Client: The target is a bacterial dipeptidyl-peptidase SH3 domain-containing protein from Sphingomonadales.

Target sequence: MRADLLPSDVPTDLTERDFPLARPSEALDPLRRPVRGDLAHIRCAGRIFVPHYAVPMPHRLTDTATLVRAARAEAEALAELAQGTLFNVLDIAGGWAWGQVDEDGLVGYLPMTALVAL

Starting minibinder: SSPEEVRARIIEYIENAPGLSARQRRAVMREAFRIVREHAEDLEMLERFYEGLKRAVAQLAAQ

The two are predicted to dock like this:
């Protein structure tokens, strides 16, 4: 057993083997990783194998809004986003959009009422 | 196939895919262009991307 093993017994799903082609920020920050269950951003094709891939559809915020962790108004706040921020929508359900800020920013949820399609 | 041939097939596929709106086609093309540019000589990555792309486009077209 190596004396320099990681301080926890974290599964190897976070190793370089799991992210061979990922951009460094995506590989190291799960909050910027556009993968959710069986759905991932199409740019993950070839790196992450899921049954469904989504093509990001660009939107902009119509006002200031809070990016949240789950599709609920009371969910954990991830960031405050300014009016005009680019948000790339990957999935829409129940009045909520799941997507990514800019091209490699935070991943999370916004209400569809906060967005206008570009 | 060569990387160049796969890059061309990816672009031609998107150009000719039926059932996409103009907005959808632009979005798919933008993502494909990024992959094609970033992995221009990586045949394995290009082929894996192409397989995922075909599934994604088929889903969009079926809406």
């Amino acid at each position: 057993m190596r004396a320099d093993l990681l301080p926890s017994d974290v599964p190897t799903d976070l190793t370089e083997r799991d992210f061979p082609l990922a951009r460094p920020s995506e590989a190291l920050d799960p909050l910027r990783r556009p993968v959710r269950g069986d759905l991932a951003h199409i740019r993950c094709a070839g790196r992450i194998f899921v049954p469904h891939y989504a093509v990001p559809m660009p939107h902009r915020l119509t006002d200031t809004a809070t990016l949240v962790r789950a599709a609920r108004a009371e969910a954990e706040a991830l960031a405050e986003l300014a009016q005009g921020t680019l948000f790339n929508v990957l999935d829409i359900a129940g009045g909520w959009a799941w997507g990514q800020v800019d091209e490699d920013g935070l991943v999370g949820y916004l209400p569809m009422t906060a967005l206008v399609a570009l | 196939s060569s990387p160049e041939e796969v890059r061309a097939r990816i672009i031609e596929y998107i150009e000719n895919a039926p059932g996409l709106s103009a907005r959808q086609r632009r979005a798919v093309m933008r993502e494909a262009f990024r992959i094609v540019r970033e992995h221009a000589e990586d045949l394995e990555m290009l082929e894996r991307f192409y397989e995922g792309l075909k599934r994604a486009v088929a889903q969009l077209a079926a809406q």

Consultant: All structures and binding outcomes here are computed, not measured.

Client: Would a mutant with R to W at position 34 and A to E at position 56 be preferred over the starting design?

Consultant: No, the original is predicted to bind far better. On helix 2, W34 trades a salt bridge with target E103 for contact with target P20 and R23. On helix 3, E56 leaves target Y53 for A54 and V55. The binder shifts, losing hydrogen bonds to the backbone of target P56 and G46. Either substitution could be responsible.

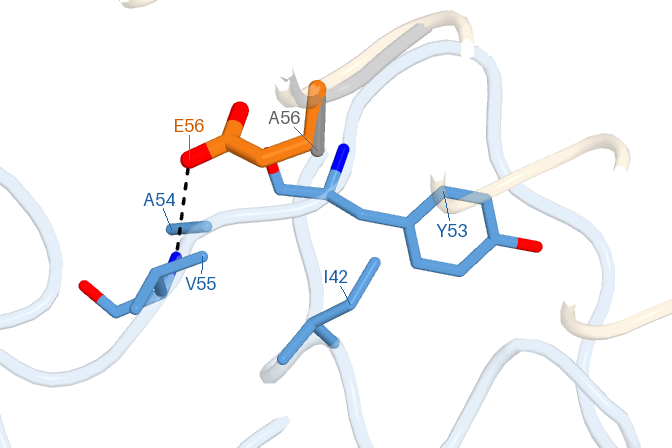
A to E at position 56 near target Y53, A54 and V55, with the old side chain gray, the new one orange and the target blue. Here and below, any dashes link polar atoms that lie close in one sampled model; the description keeps to bonds found in a majority of the models.

Client: Does R to T at position 48 retain, exceed or fall short of the starting design's binding?

Consultant: It is predicted to fall short. From helix 3, R48 hydrogen-bonds to the backbone of G46 in a target loop. The shorter threonine still touches G46, but the bond goes and the binder shifts, which may explain the decline.

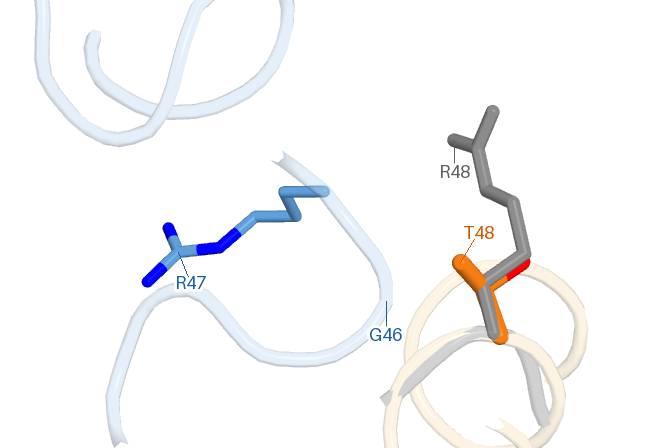
R to T at position 48 beside target G46 and R47.

Client: With E to K at position 31, would the complex be more or less stable?

Consultant: Much less stable, by prediction. E31, on helix 2, rests against target I42 and P56 near the negative E103, so lysine might seem attractive. But the mutant cannot be placed reliably on the target, leaving no contacts to explain the result.

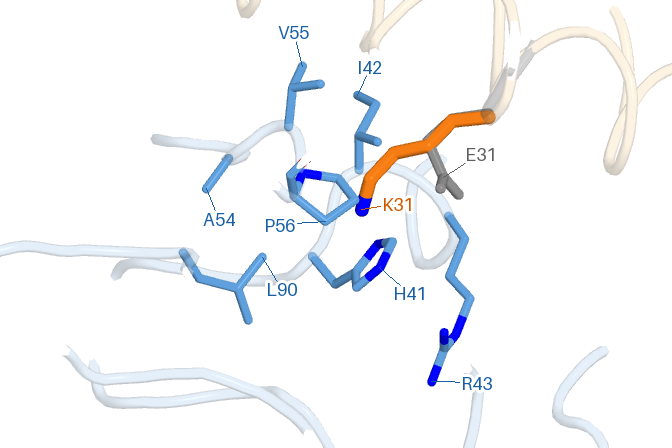
E to K at position 31, overlaid on the earlier pose near target I42, R43 and P56.

Client: Does Y to H at position 13 weaken or strengthen the grip?

Consultant: It strengthens the predicted grip, making this the best design so far. Neither residue at this helix 1 position keeps steady contact with the target, so the interface doesn't explain the gain.

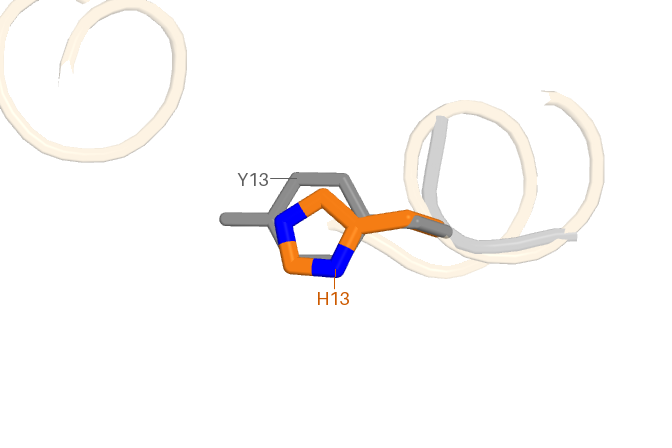
Y to H at position 13, with no target residue close enough to show.

Client: Would adding G to A at position 52 be preferred?

Consultant: Yes, it is predicted to bind far better, and it carries forward. The glycine on helix 3 only grazes target I42, A45 and Y53, whereas alanine sits against Y53. The binder resettles, bringing its L53 onto target I42 and its R30 into a salt bridge with target E103. The methyl group plausibly fills a small gap and steadies the helix.

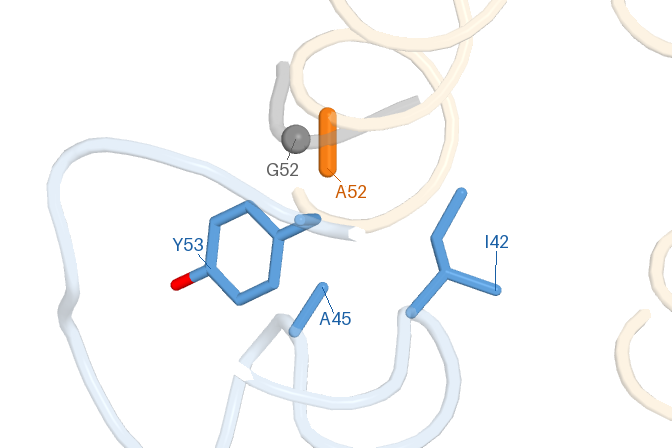
G to A at position 52 among target I42, A45 and Y53.

Client: How does M to F at position 45 compare with the best design so far?

Consultant: Its predicted binding falls far short. Methionine on helix 3 touches target G46. Phenylalanine reaches R47 too, but binder L53 loses target I42. A rigid ring may suit this loop less well than a flexible chain.

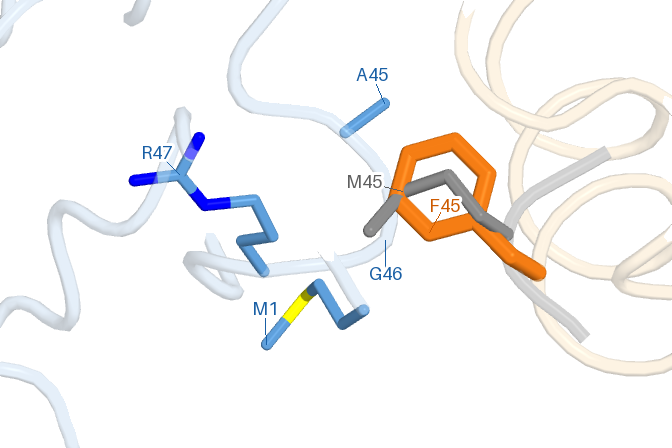
M to F at position 45 beside target G46 and R47.

Client: Would E to Y at position 31 make the complex more or less stable?

Consultant: Much less stable, as modelled. Tyrosine keeps target I42 and P56, adds H41 and hydrogen-bonds to E103. Yet the binder moves, separating its R23 from target A117 and its L53 from target I42. The ring may be too bulky here.

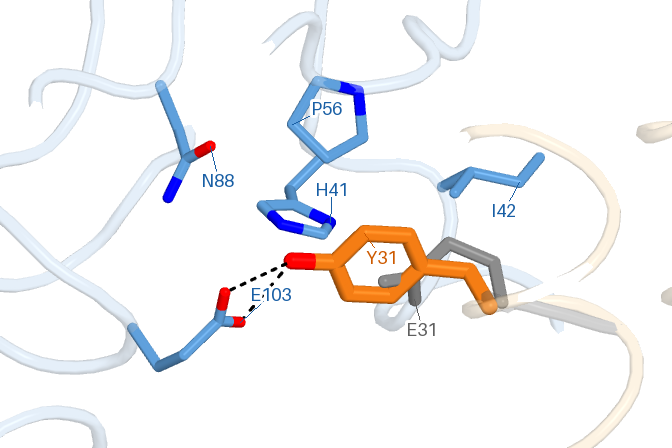
E to Y at position 31 near target H41, I42, P56 and E103.

Client: Do E to I at position 31 and A to N at position 52 together weaken or strengthen the grip?

Consultant: They are expected to weaken it greatly. I31 adds contacts with target H41 and R43, and N52 hydrogen-bonds to target Y53 and the A45 backbone. But the pose changes: binder R23 loses its contacts with target A117 and L118, and binder A27 leaves target M57. Crowding at either position could be the cause.

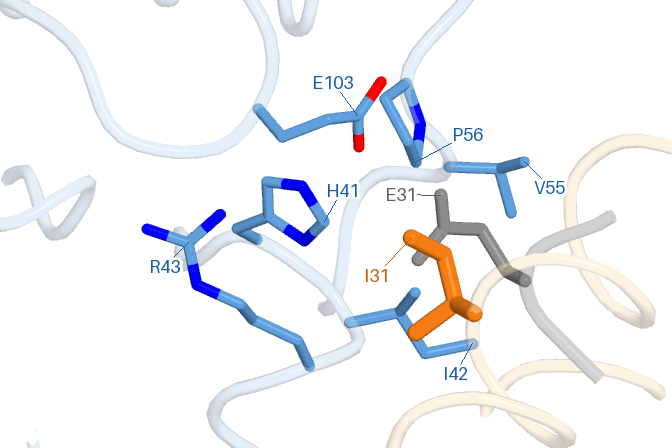
E to I at position 31 near target H41, I42, R43 and P56.

Client: Would A to R at position 27 be preferred?

Consultant: No, the best design so far is predicted to bind far better. The helix 2 alanine lies against target M57. Arginine adds hydrogen bonds to target N88 and the P56 backbone, plus a salt bridge with E103. However, the binder shifts, and its R23 loses target M57 and A117. A small residue probably lets the helix sit properly.

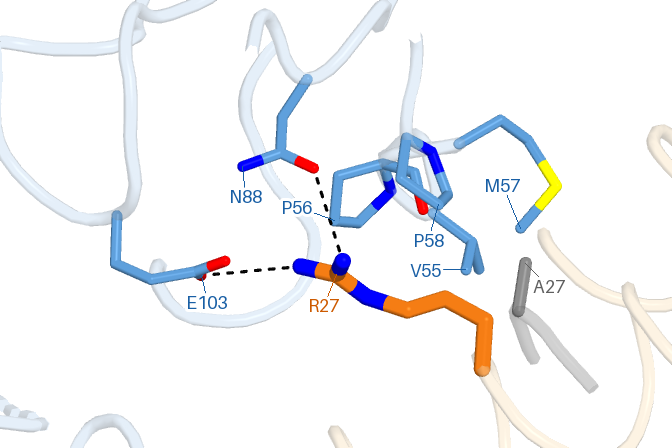
A to R at position 27 near target P56, M57, N88 and E103.

Client: Does a mutant with I to Y at position 35 and R to N at position 48 retain, exceed or fall short of the current binding?

Consultant: It exceeds it in the prediction, and both substitutions carry forward. On helix 2, I35 has no steady partner, while tyrosine lies against target R43 and hydrogen-bonds to the A45 backbone. N48 still touches target G46 but gives up arginine's hydrogen bond. The tyrosine's contacts could explain the gain, though neither substitution appears alone.

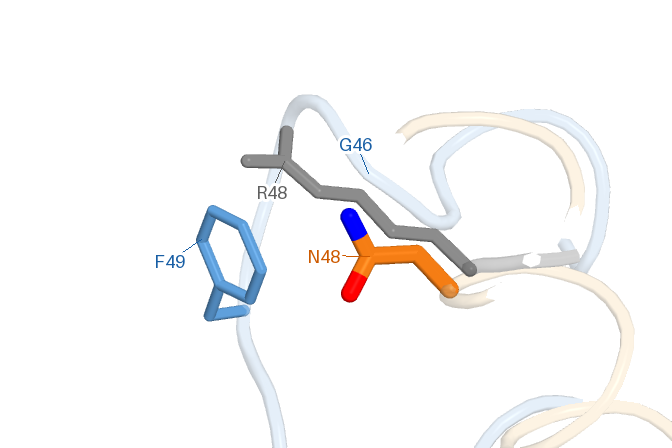
R to N at position 48 beside target G46 and F49.

Client: With R to K at position 34 and N to H at position 48, is the complex more or less stable?

Consultant: About equally stable, by prediction, so neither is kept. Lysine preserves the salt bridge with target E103, suggesting either positive side chain can serve. Histidine touches target F49 as well as G46, without evident benefit.

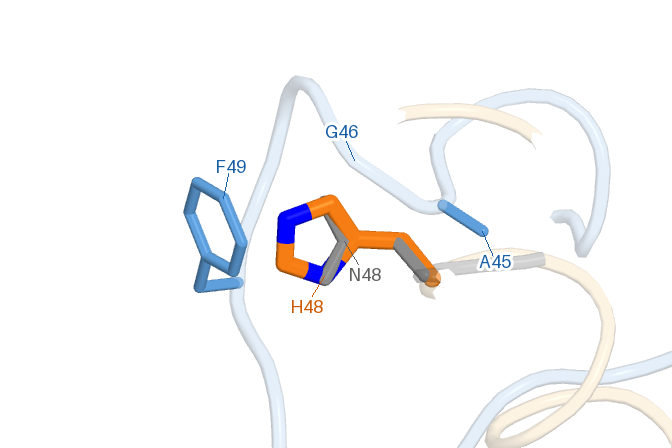
N to H at position 48 near target A45, G46 and F49.

Client: Does V to A at position 28 weaken or strengthen the grip?

Consultant: Neither, the predicted grip is essentially unchanged, and valine stays. Both reach target V55 from helix 2, so a methyl group seems sufficient.

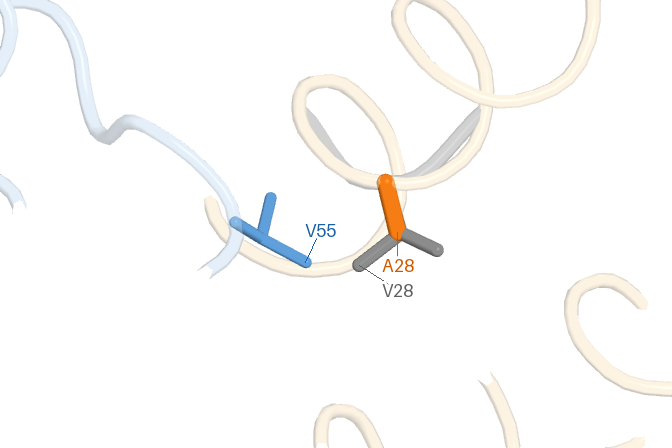
V to A at position 28 beside target V55.

Client: Would E to V at position 31 be preferred?

Consultant: No, neither is predicted to bind better, so glutamate stays. Valine keeps target I42 and P56 and removes the like charge near target E103, which binder R30 now pairs with. Given the lysine and tyrosine results, modest size may matter more here than relieving repulsion.

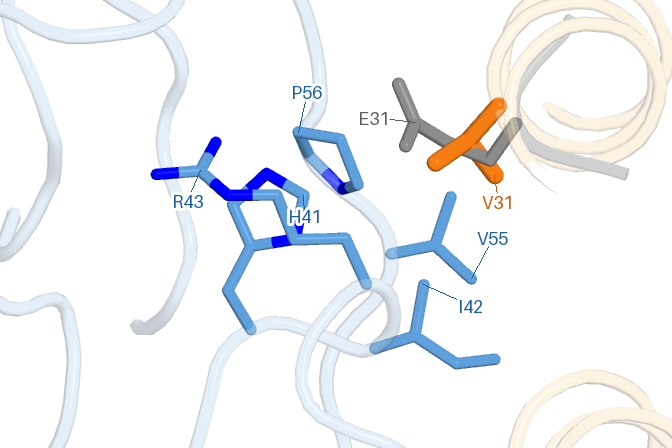
E to V at position 31 near target I42 and P56.

Client: How does Q to K at position 59 compare?

Consultant: It retains the predicted binding and isn't adopted. Glutamine, late in helix 3, now only brushes target H52, and lysine finds no steady partner, so little seems at stake.

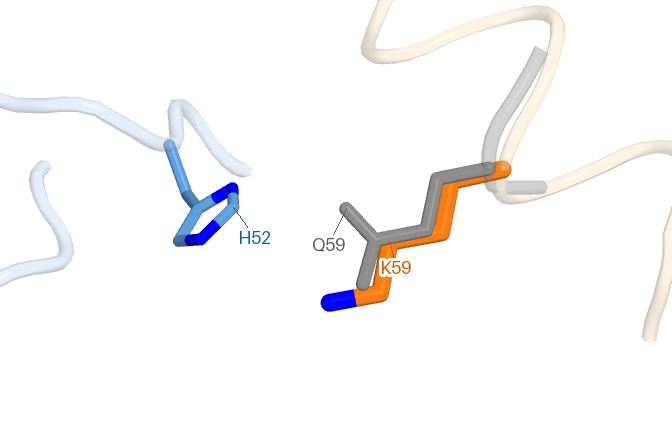
Q to K at position 59 near target H52.

Client: Would E to D at position 41 with R to G at position 55 make the complex more or less stable?

Consultant: About equally stable, as computed, so both are set aside. Position 41 is in a binder loop, without steady target contact either way. Glycine removes only glancing contacts from helix 3 to target V50, P51 and Y53, which appear dispensable.

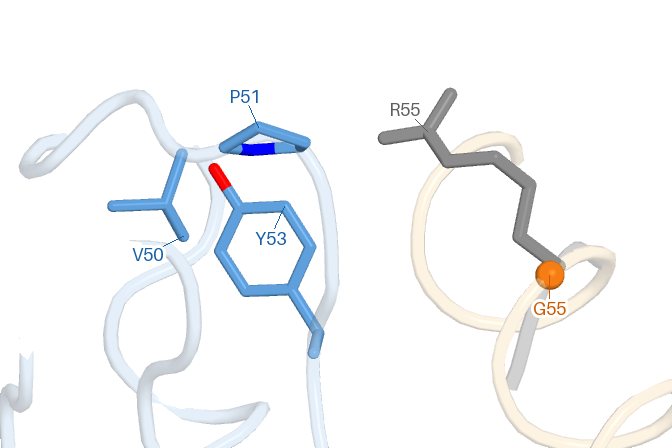
R to G at position 55 near target V50, P51 and Y53.

Client: Do Y to W at position 35 and M to L at position 45 weaken or strengthen the grip?

Consultant: They weaken it in the prediction. Tryptophan hydrogen-bonds to the backbone of target R43 as well as A45, but leucine loses methionine's contact with target R47. Binder N48 also leaves target G46, and binder L53 leaves target I42. The two effects can't be separated.

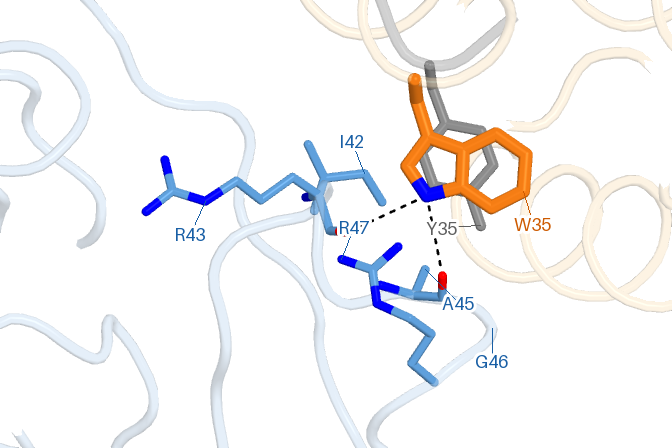
Y to W at position 35 near target R43, A45 and R47.

Client: Would R to M at position 26 be preferred?

Consultant: No, predicted binding is about the same, so arginine stays. It only skims target L118 from helix 2, and methionine makes no steady contact.

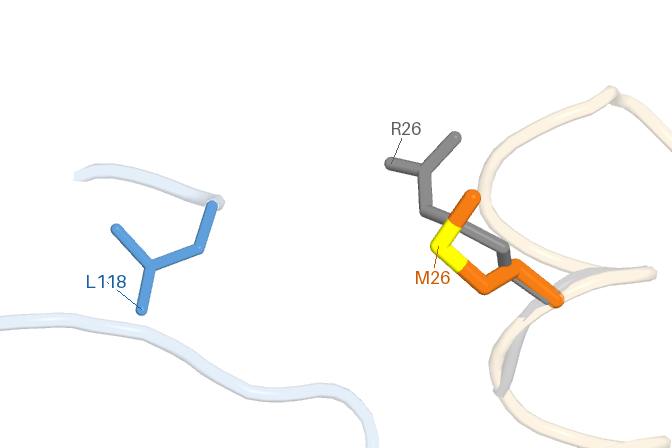
R to M at position 26 near target L118.

Client: Which design is best overall, and what does this target want?

Consultant: The best combines Y to H at position 13, G to A at position 52, I to Y at position 35 and R to N at position 48. It has a confidently modelled interface and is predicted to bind far better than the start.

Final sequence: SSPEEVRARIIEHIENAPGLSARQRRAVMREAFRYVREHAEDLEMLENFYEALKRAVAQLAAQ

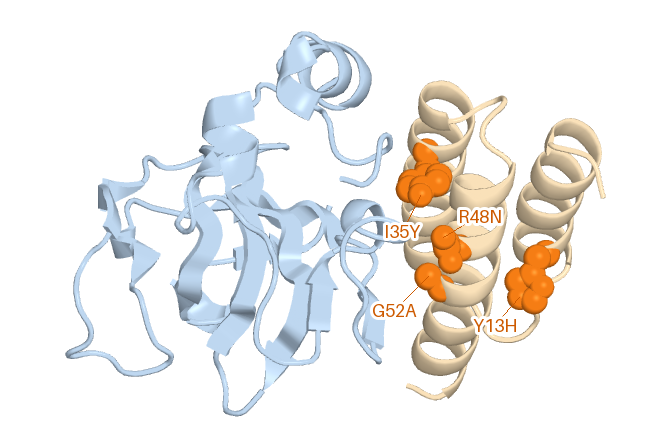
The final complex, with the target pale blue, the binder pale orange and the changed side chains as orange spheres.

Consultant: The predictions favor helices 2 and 3 lying close against a largely nonpolar surface. They favor small residues at binder positions 27 and 52, facing target M57 and Y53, and a modest side chain at 31, facing target I42 and P56. Hydrophobic binder residues fill out the interface: F49 and L53 on target I42, V28 and L60 on target V55, and flexible M45 on target G46 and R47.

The favored polar contacts are a positive residue at binder position 34 for target E103, and hydrogen bonds from binder R23, R30 and Y35 to the backbone of target L118, P56 and A45, respectively. Binder positions 26, 41, 55 and 59 appear tolerant.

The predictions argue against arginine at binder position 27, lysine or tyrosine at 31, phenylalanine at 45 and threonine at 48. Extra local contacts tend not to pay when binder R23 loses its seat on the target or binder L53 comes away from target I42.